# Mutational analysis of a nanobody designed against a chorismate pyruvate-lyase family protein

The target was a chorismate pyruvate-lyase family protein from Bacteroidota, or possibly one domain of it. The site comprised a helix near its N-terminus, together with neighboring strands and loops.

Target sequence: MYKQNNEFTNVDYILYELMHTTKSTTKLMERIAKMTLNVDLIKQSQYTVNEKFFLKRQTLLFFSSVYQPIIYSESLINFCNISHDQQRLLSSGSLTIGRVFSNQEIDKKNITIETIQSKAVMGKLACKSQEIYCKEYEMFVDKINIGIIKEYFSKETIQRAIC

Starting nanobody: QVQLQESGGGLVQAGGSLRLSCAASGSSFSKYIVGWYRQAPGKLRELVAAILSDDTAIYADSVKGRFTISRDNAKNTVYLQMNSLKAEDTAVYYCNAFLLGGSSVRDYWGQGTQVTVSS

This is the structural model for those sequences.
Amino acid sequence: MYKQNNEFTNVDYILYELMHTTKSTTKLMERIAKMTLNVDLIKQSQYTVNEKFFLKRQTLLFFSSVYQPIIYSESLINFCNISHDQQRLLSSGSLTIGRVFSNQEIDKKNITIETIQSKAVMGKLACKSQEIYCKEYEMFVDKINIGIIKEYFSKETIQRAIC
Amino acid sequence: QVQLQESGGGLVQAGGSLRLSCAASGSSFSKYIVGWYRQAPGKLRELVAAILSDDTAIYADSVKGRFTISRDNAKNTVYLQMNSLKAEDTAVYYCNAFLLGGSSVRDYWGQGTQVTVSS
Repeated sequence: MYKQNNEFTNVDYILYELMHTTKSTTKLMERIAKMTLNVDLIKQSQYTVNEKFFLKRQTLLFFSSVYQPIIYSESLINFCNISHDQQRLLSSGSLTIGRVFSNQEIDKKNITIETIQSKAVMGKLACKSQEIYCKEYEMFVDKINIGIIKEYFSKETIQRAIC
Repeated sequence: QVQLQESGGGLVQAGGSLRLSCAASGSSFSKYIVGWYRQAPGKLRELVAAILSDDTAIYADSVKGRFTISRDNAKNTVYLQMNSLKAEDTAVYYCNAFLLGGSSVRDYWGQGTQVTVSS
């Protein structure tokens, strides 16, 4: 996507696109930064409800330094709706969700966007901004609902992708 | 509350032109990012054009050179001028108005207007 002035570096537009896209967050941010998006696993846990298996993940997404992340992500993935190989890749903590499903059609439904104030999230993002956005959605891969994702970011942290 | 009303859709022959309007009521949207999206049956919604708060215009590659987005703050309206229309431009077109800042996100969508391009 180009604008008439060929300026893709406007952070307000990047925030706009990030909040409204139904496509892969990983692909969007990599296109903007022209770098590979890396992941650091903060915490994960597995649990079973009515014989269905779920993975809960907390991750930092970053380009150059885990100490300057761009997005903090929380996800709840229904392992029953993905392959055994995908389960292993997600559980390894080494790949973004968008990377695991990069060859498939990604859609997002029931998107909500809120502003929150949380010192814990500010700490995870290593940011001074108190205006934190939370994008929450149901993630679909090839039209199958695979879970719920929350992505936390601020104008400050997204600015890190532009340089 | 901001309410958005799209207008200007309809049936047009290939090569023709249409002008879509997105009129806002309730409050001024001069500081908003306003985007036009489209969705054809069986396809994902895609951004067509956006106008930023500083009036910078952004276009999808598929429409660059054919479509022009503009803002008239006196009428509280954003326009999408669509020239050299092709069958592939057939879709429902949606207006989105978006404002960051303060204690809340303001994000409003219109109900859409149909554009049909016949050969």

All structures and binding outcomes described here were computed, not measured. Each round mutated the template, meaning the best nanobody so far, and was compared with it. Residues are numbered sequentially along each chain, not by an antibody scheme.

## CDR3 and the target helix

Round 1 introduced D107H in CDR3, where the aspartate hydrogen-bonded to and lay against target His20. Modeling suggested that the binder lost much of its affinity. No reliable binding mode emerged, possibly because an imidazole could not replace the small, charged hydrogen-bond acceptor.

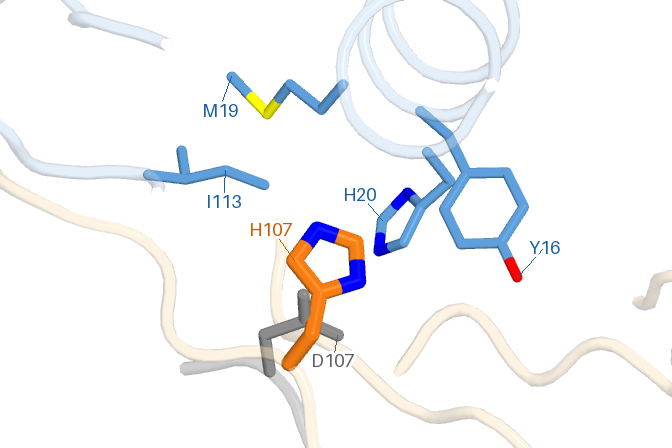
D107H overlaid on the template's pose near target Tyr16, Met19, His20 and Ile113, with the old side chain gray, the new one orange and target residues blue. These views use one predicted model apiece and draw its polar contacts as dashes; the discussion ignores those that don't recur across predictions.

Round 2 combined L52S/F98Y/S104L. Binder Leu52 had contacted target Asn10 and Tyr13, Phe98 had rested on target Tyr16, Met19 and His20, and Ser104 had grazed target Thr115. Predicted affinity was far lower than the template's. The variant could not be placed reliably, and no single mutation could be blamed.

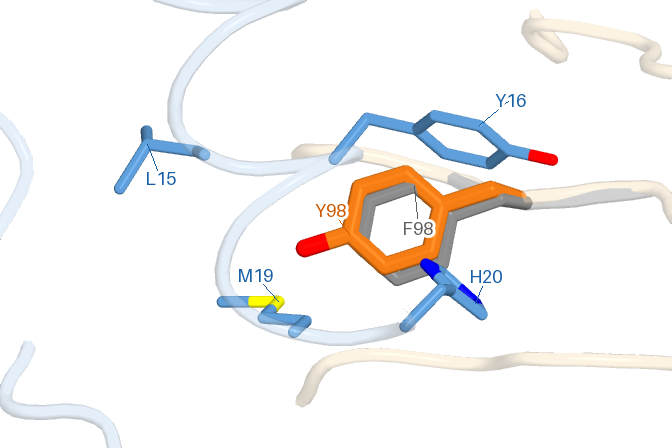
F98Y overlaid on the template's pose near target Leu15, Tyr16, Met19 and His20.

Round 3 tested D107V, replacing the aspartate bonded to target His20. Following this mutation, the binder was expected to bind much more weakly. Its orientation was uncertain, and valine's inability to form a side-chain hydrogen bond offered a likely explanation.

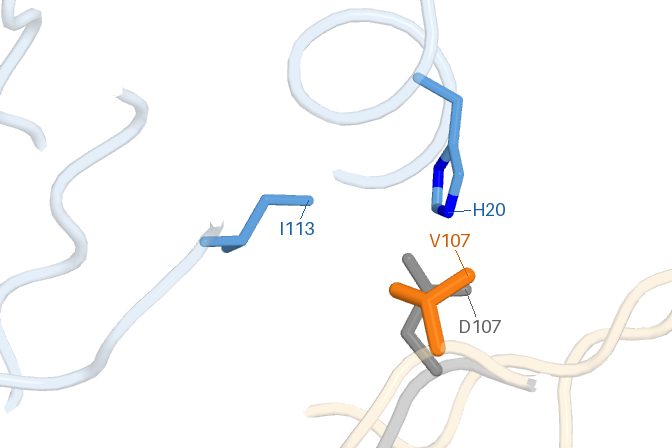
D107V overlaid on the template's pose near target His20 and Ile113.

Round 4 examined F98D/G101M, changing the phenylalanine on target Tyr16, Met19 and His20 and a glycine that brushed target Glu131 and Tyr133. The pair severely hurt predicted binding and gave no dependable complex. Burying a charge against a largely nonpolar patch may have been costly, although the methionine could also have contributed.

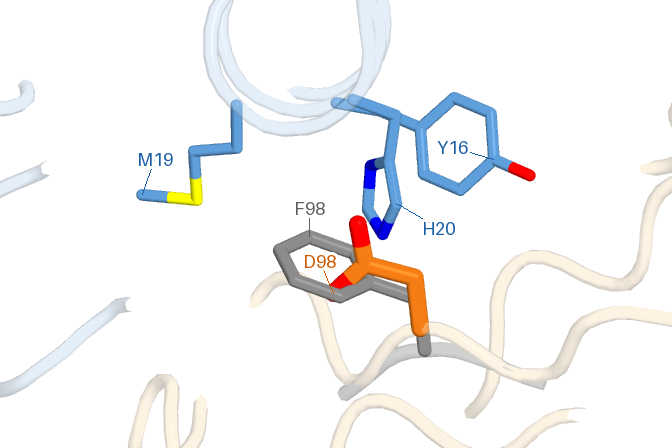
F98D overlaid on the template's pose near target Tyr16, Met19 and His20.

Round 5 applied F98L alone to the same contact with target Tyr16, Met19 and His20. Modeling suggested that the binder gained affinity, and this variant became the template. Leucine kept the same partners. Target Tyr16 lost its hydrogen bond to binder Tyr37 but gained one to the Gly35 backbone, and binder Asn96 now touched target His20. A smaller, still hydrophobic side chain probably let the helix settle more closely.

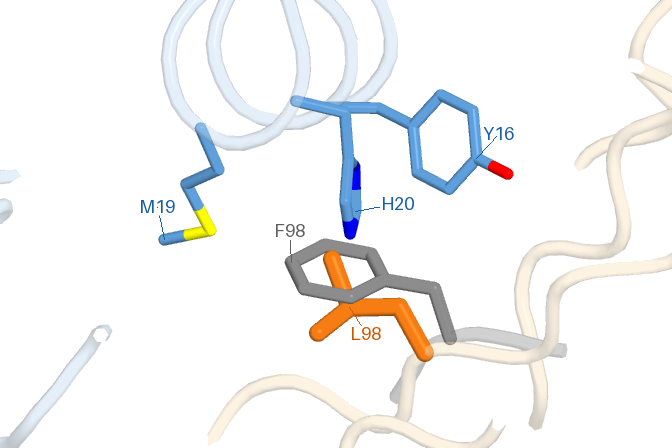
F98L with target Tyr16, Met19 and His20.

Round 6 paired G35S/D107G, altering the CDR1 glycine whose backbone bonded to target Tyr16 and the aspartate bonded to target His20. Computed affinity was much lower, and the binding mode was unresolved. Glycine removed the carboxylate, while serine may have crowded the target tyrosine, but this round could not separate the effects.

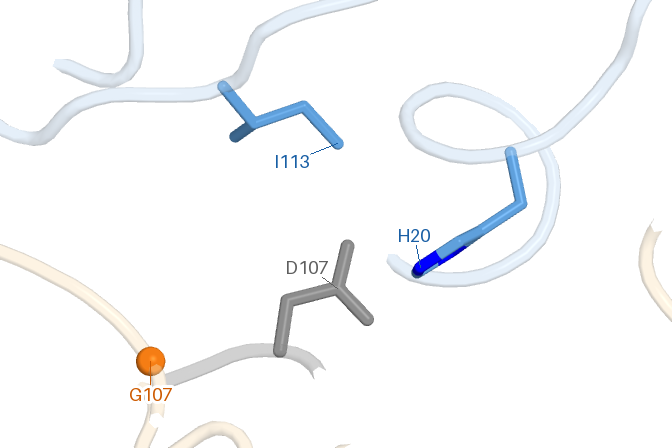
D107G with target His20 and Ile113.

Round 7 introduced N96L, where the asparagine hydrogen-bonded to target Tyr16 and lay against both it and His20. The resulting binder was predicted to bind far more weakly and had no trustworthy placement. Leucine is similar in size but nonpolar, so the amide's hydrogen bonding probably mattered.

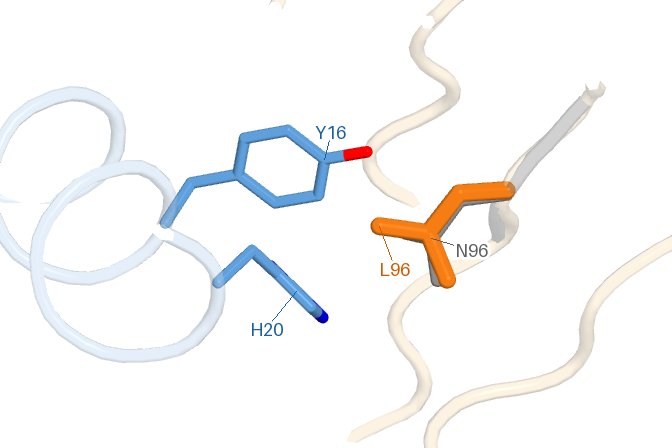
N96L overlaid on the template's pose near target Tyr16 and His20.

## The CDR3 tip

Round 8 concerned L100M/S103G. In the template, Leu100 touched target Asp12 and Met19, and Ser103 brushed target Thr115. The pair helped predicted binding and was carried forward. Binder Met100 kept the leucine's partners and also reached target Leu15 and Tyr133, while Gly103 grazed target Thr115 and Glu131. The longer, flexible methionine may have better filled the space between helix and strand, though neither mutation was tested alone.

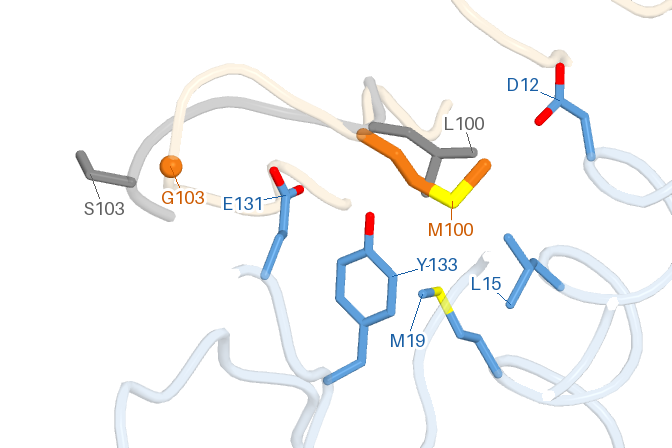
L100M/S103G with target Asp12, Leu15, Met19, Glu131 and Tyr133.

Round 9 made G102T at a glycine in marginal contact with target Glu131. The models suggested a gain in affinity, and the mutation joined the template. Threonine touched the same residue just as lightly, so the contacts did not explain the gain. It may have steadied the loop.

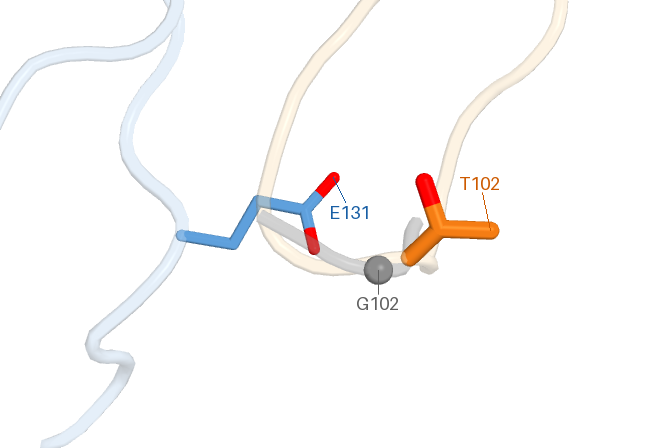
G102T with target Glu131.

## CDR2 and neighboring positions

Round 10 combined A57V/I58H/S104K. Binder Ala57 had no persistent partner, Ile58 rested on target Tyr13, and Ser104 skimmed target Thr115 and Glu131. Predicted affinity was higher, and all three mutations were retained. Binder Val57 made no stable contact, His58 stayed on target Tyr13, and Lys104 only brushed target Thr115. Ring packing between histidine and tyrosine was a possible benefit, but the contacts singled out no cause.

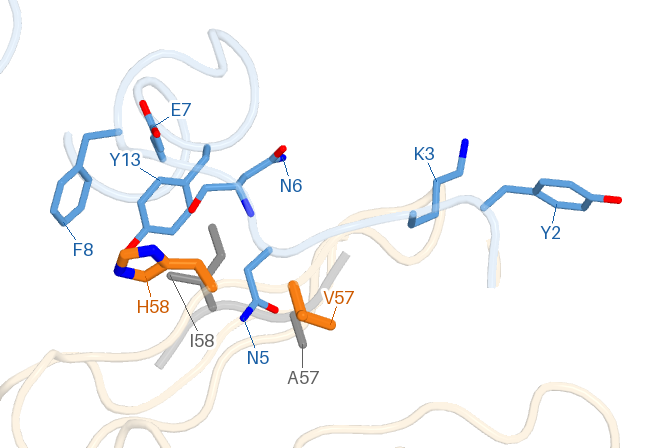
I58H and A57V with target Tyr2, Lys3, Asn5, Asn6, Glu7, Phe8 and Tyr13.

Round 11 tested G35E/L52V, changing the glycine bonded through its backbone to target Tyr16 and the leucine on target Tyr13. With these mutations, the binder was expected to bind much more weakly, and no convincing complex formed. Glutamate may have crowded the helix, or the shorter valine may have covered the target's Tyr13 less well.

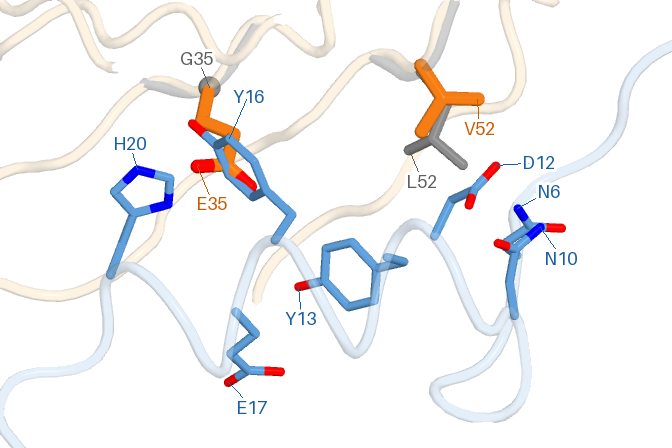
G35E/L52V overlaid on the template's pose near target Asn6, Asn10, Asp12, Tyr13, Tyr16, Glu17 and His20.

Round 12 isolated L52S at the leucine resting on target Tyr13. It substantially hurt predicted binding. Binder Ser52 still touched that tyrosine and formed a backbone hydrogen bond with it. Elsewhere, binder Tyr37 gained a hydrogen bond to target His20, and Ala50 met target Tyr16. These additions apparently could not replace leucine's hydrophobic coverage, a loss that may also have contributed in rounds 2 and 11.

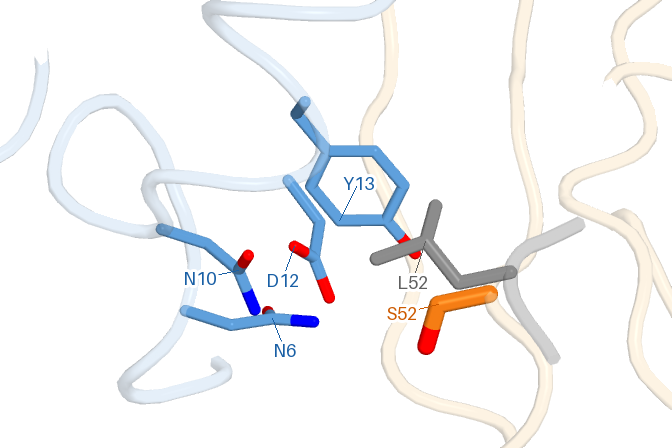
L52S with target Asn6, Asn10, Asp12 and Tyr13.

Round 13 introduced D54R/D55Y/G103Y. Binder Asp54 had formed a salt bridge with target Lys3, Asp55 had no regular partner, and the Gly103 backbone had bonded to target Glu131. Modeling suggested a large loss of affinity. Binder Arg54 made no lasting contact, Tyr55 lay against target Lys3, and Tyr103 merely grazed target Thr115.

The backbone bonds from binder positions 101 and 103 to target Glu131 disappeared, as did the contacts of binder Ile33 with target Asp12 and of Ala50 with target Tyr13. Binder Tyr37 did regain its bond to target Tyr16. Charge reversal beside the lysine and added bulk in the loop were both plausible causes.

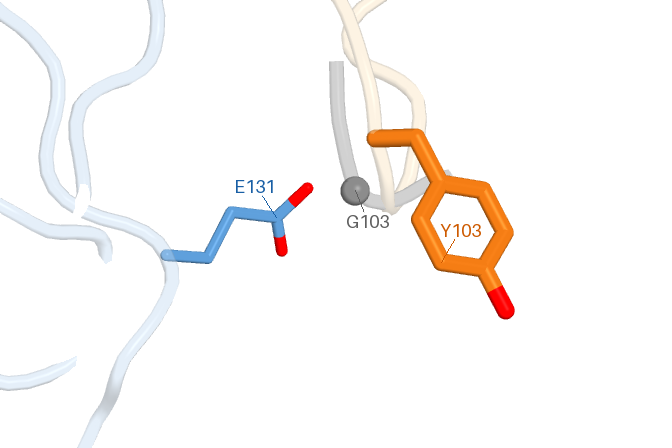
G103Y with target Glu131.

## The CDR3 base and target His20

Round 14 placed D107Y at the aspartate bonded to target His20. Computed affinity was far lower, with no reliable binding mode. Tyrosine can form hydrogen bonds, but its bulky, neutral side chain presumably could not mimic a short carboxylate.

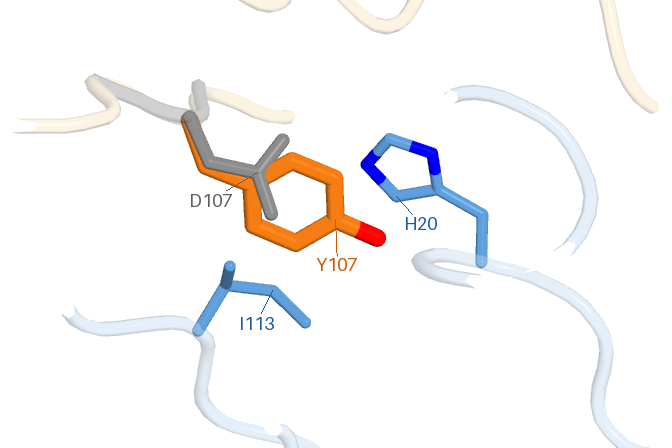
D107Y overlaid on the template's pose near target His20 and Ile113.

Round 15 tested D107G alone, removing the side chain that engaged target His20. The binder was then predicted to bind much more weakly and could not be positioned with confidence. Since glycine adds no bulk, this pointed to loss of the aspartate itself, which may also have sufficed to explain round 6.

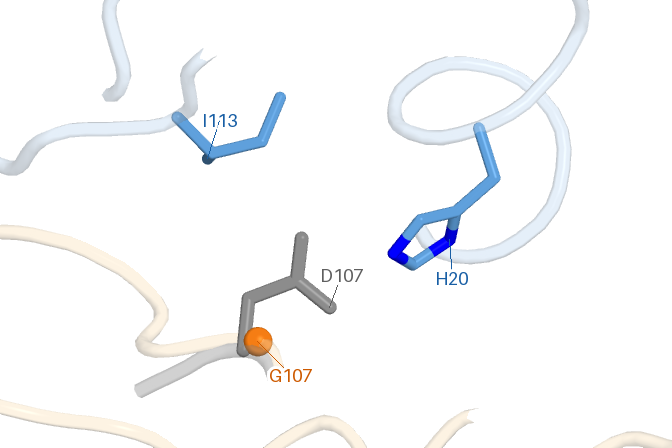
D107G overlaid on the template's pose near target His20 and Ile113.

Round 16 examined Y59T/G101F/D107E. Binder Tyr59 had no consistent partner, the Gly101 backbone bonded to target Glu131, and Asp107 bonded to target His20. The combination greatly hurt predicted binding and left the complex unresolved. Glutamate kept the charge but may have been too long, although the accompanying mutations prevented a firm conclusion.

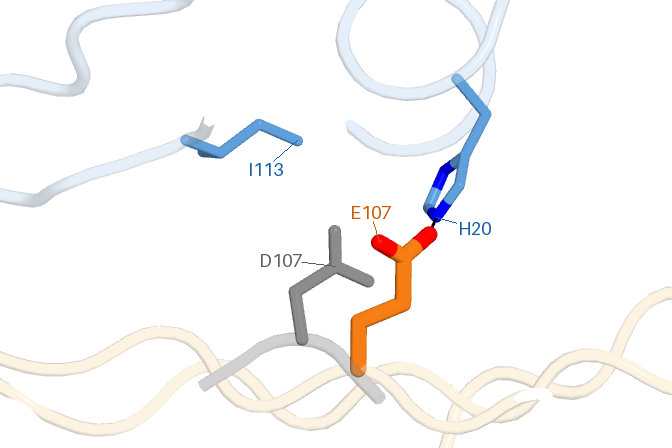
D107E with target His20 and Ile113.

## The resulting interface

The best design was the round 10 template, carrying A57V/I58H/F98L/L100M/G102T/S103G/S104K. It had a confidently modeled interface and was predicted to bind far better than the starting nanobody.

Final nanobody: QVQLQESGGGLVQAGGSLRLSCAASGSSFSKYIVGWYRQAPGKLRELVAAILSDDTVHYADSVKGRFTISRDNAKNTVYLQMNSLKAEDTAVYYCNALLMGTGKVRDYWGQGTQVTVSS

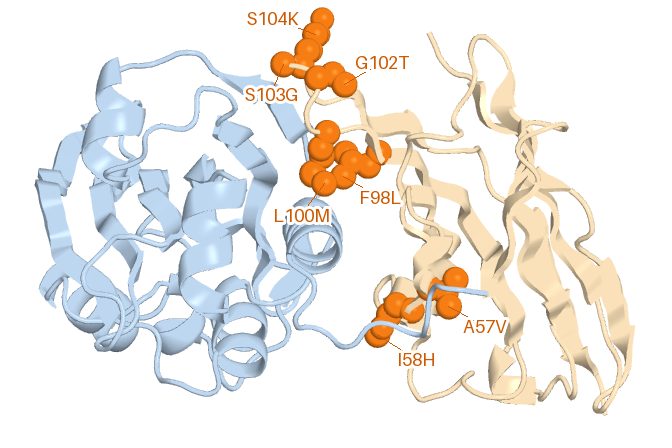
The final complex, with the target pale blue, the binder pale orange and side chains that differ from the start shown as orange spheres.

Around target Tyr16 and His20, the predictions favored short polar side chains, Asn96 and Asp107, flanking hydrophobic Leu98. They also favored keeping binder Gly35, whose backbone bonded to that tyrosine, although it was never mutated alone. Target Tyr13 was best served by a sizeable nonpolar side chain at binder position 52, supported by Leu47, Ala50 and His58.

At the edges, the favored design set flexible, nonpolar Met100 against target Leu15, Met19 and Tyr133, with Val105 along the target's Ile113–Thr115 strand. Small residues at binder positions 101–103 offered backbone hydrogen bonds to target Glu131, and acidic binder Asp54 paired with target Lys3.

The predictions argued most clearly against replacing binder Asp107, making position 96 nonpolar, or putting serine at 52. With less certainty, because these mutations came in combinations, they disfavored added polarity at 98, bulk at 35, 101 or 103, and a positive charge at 54.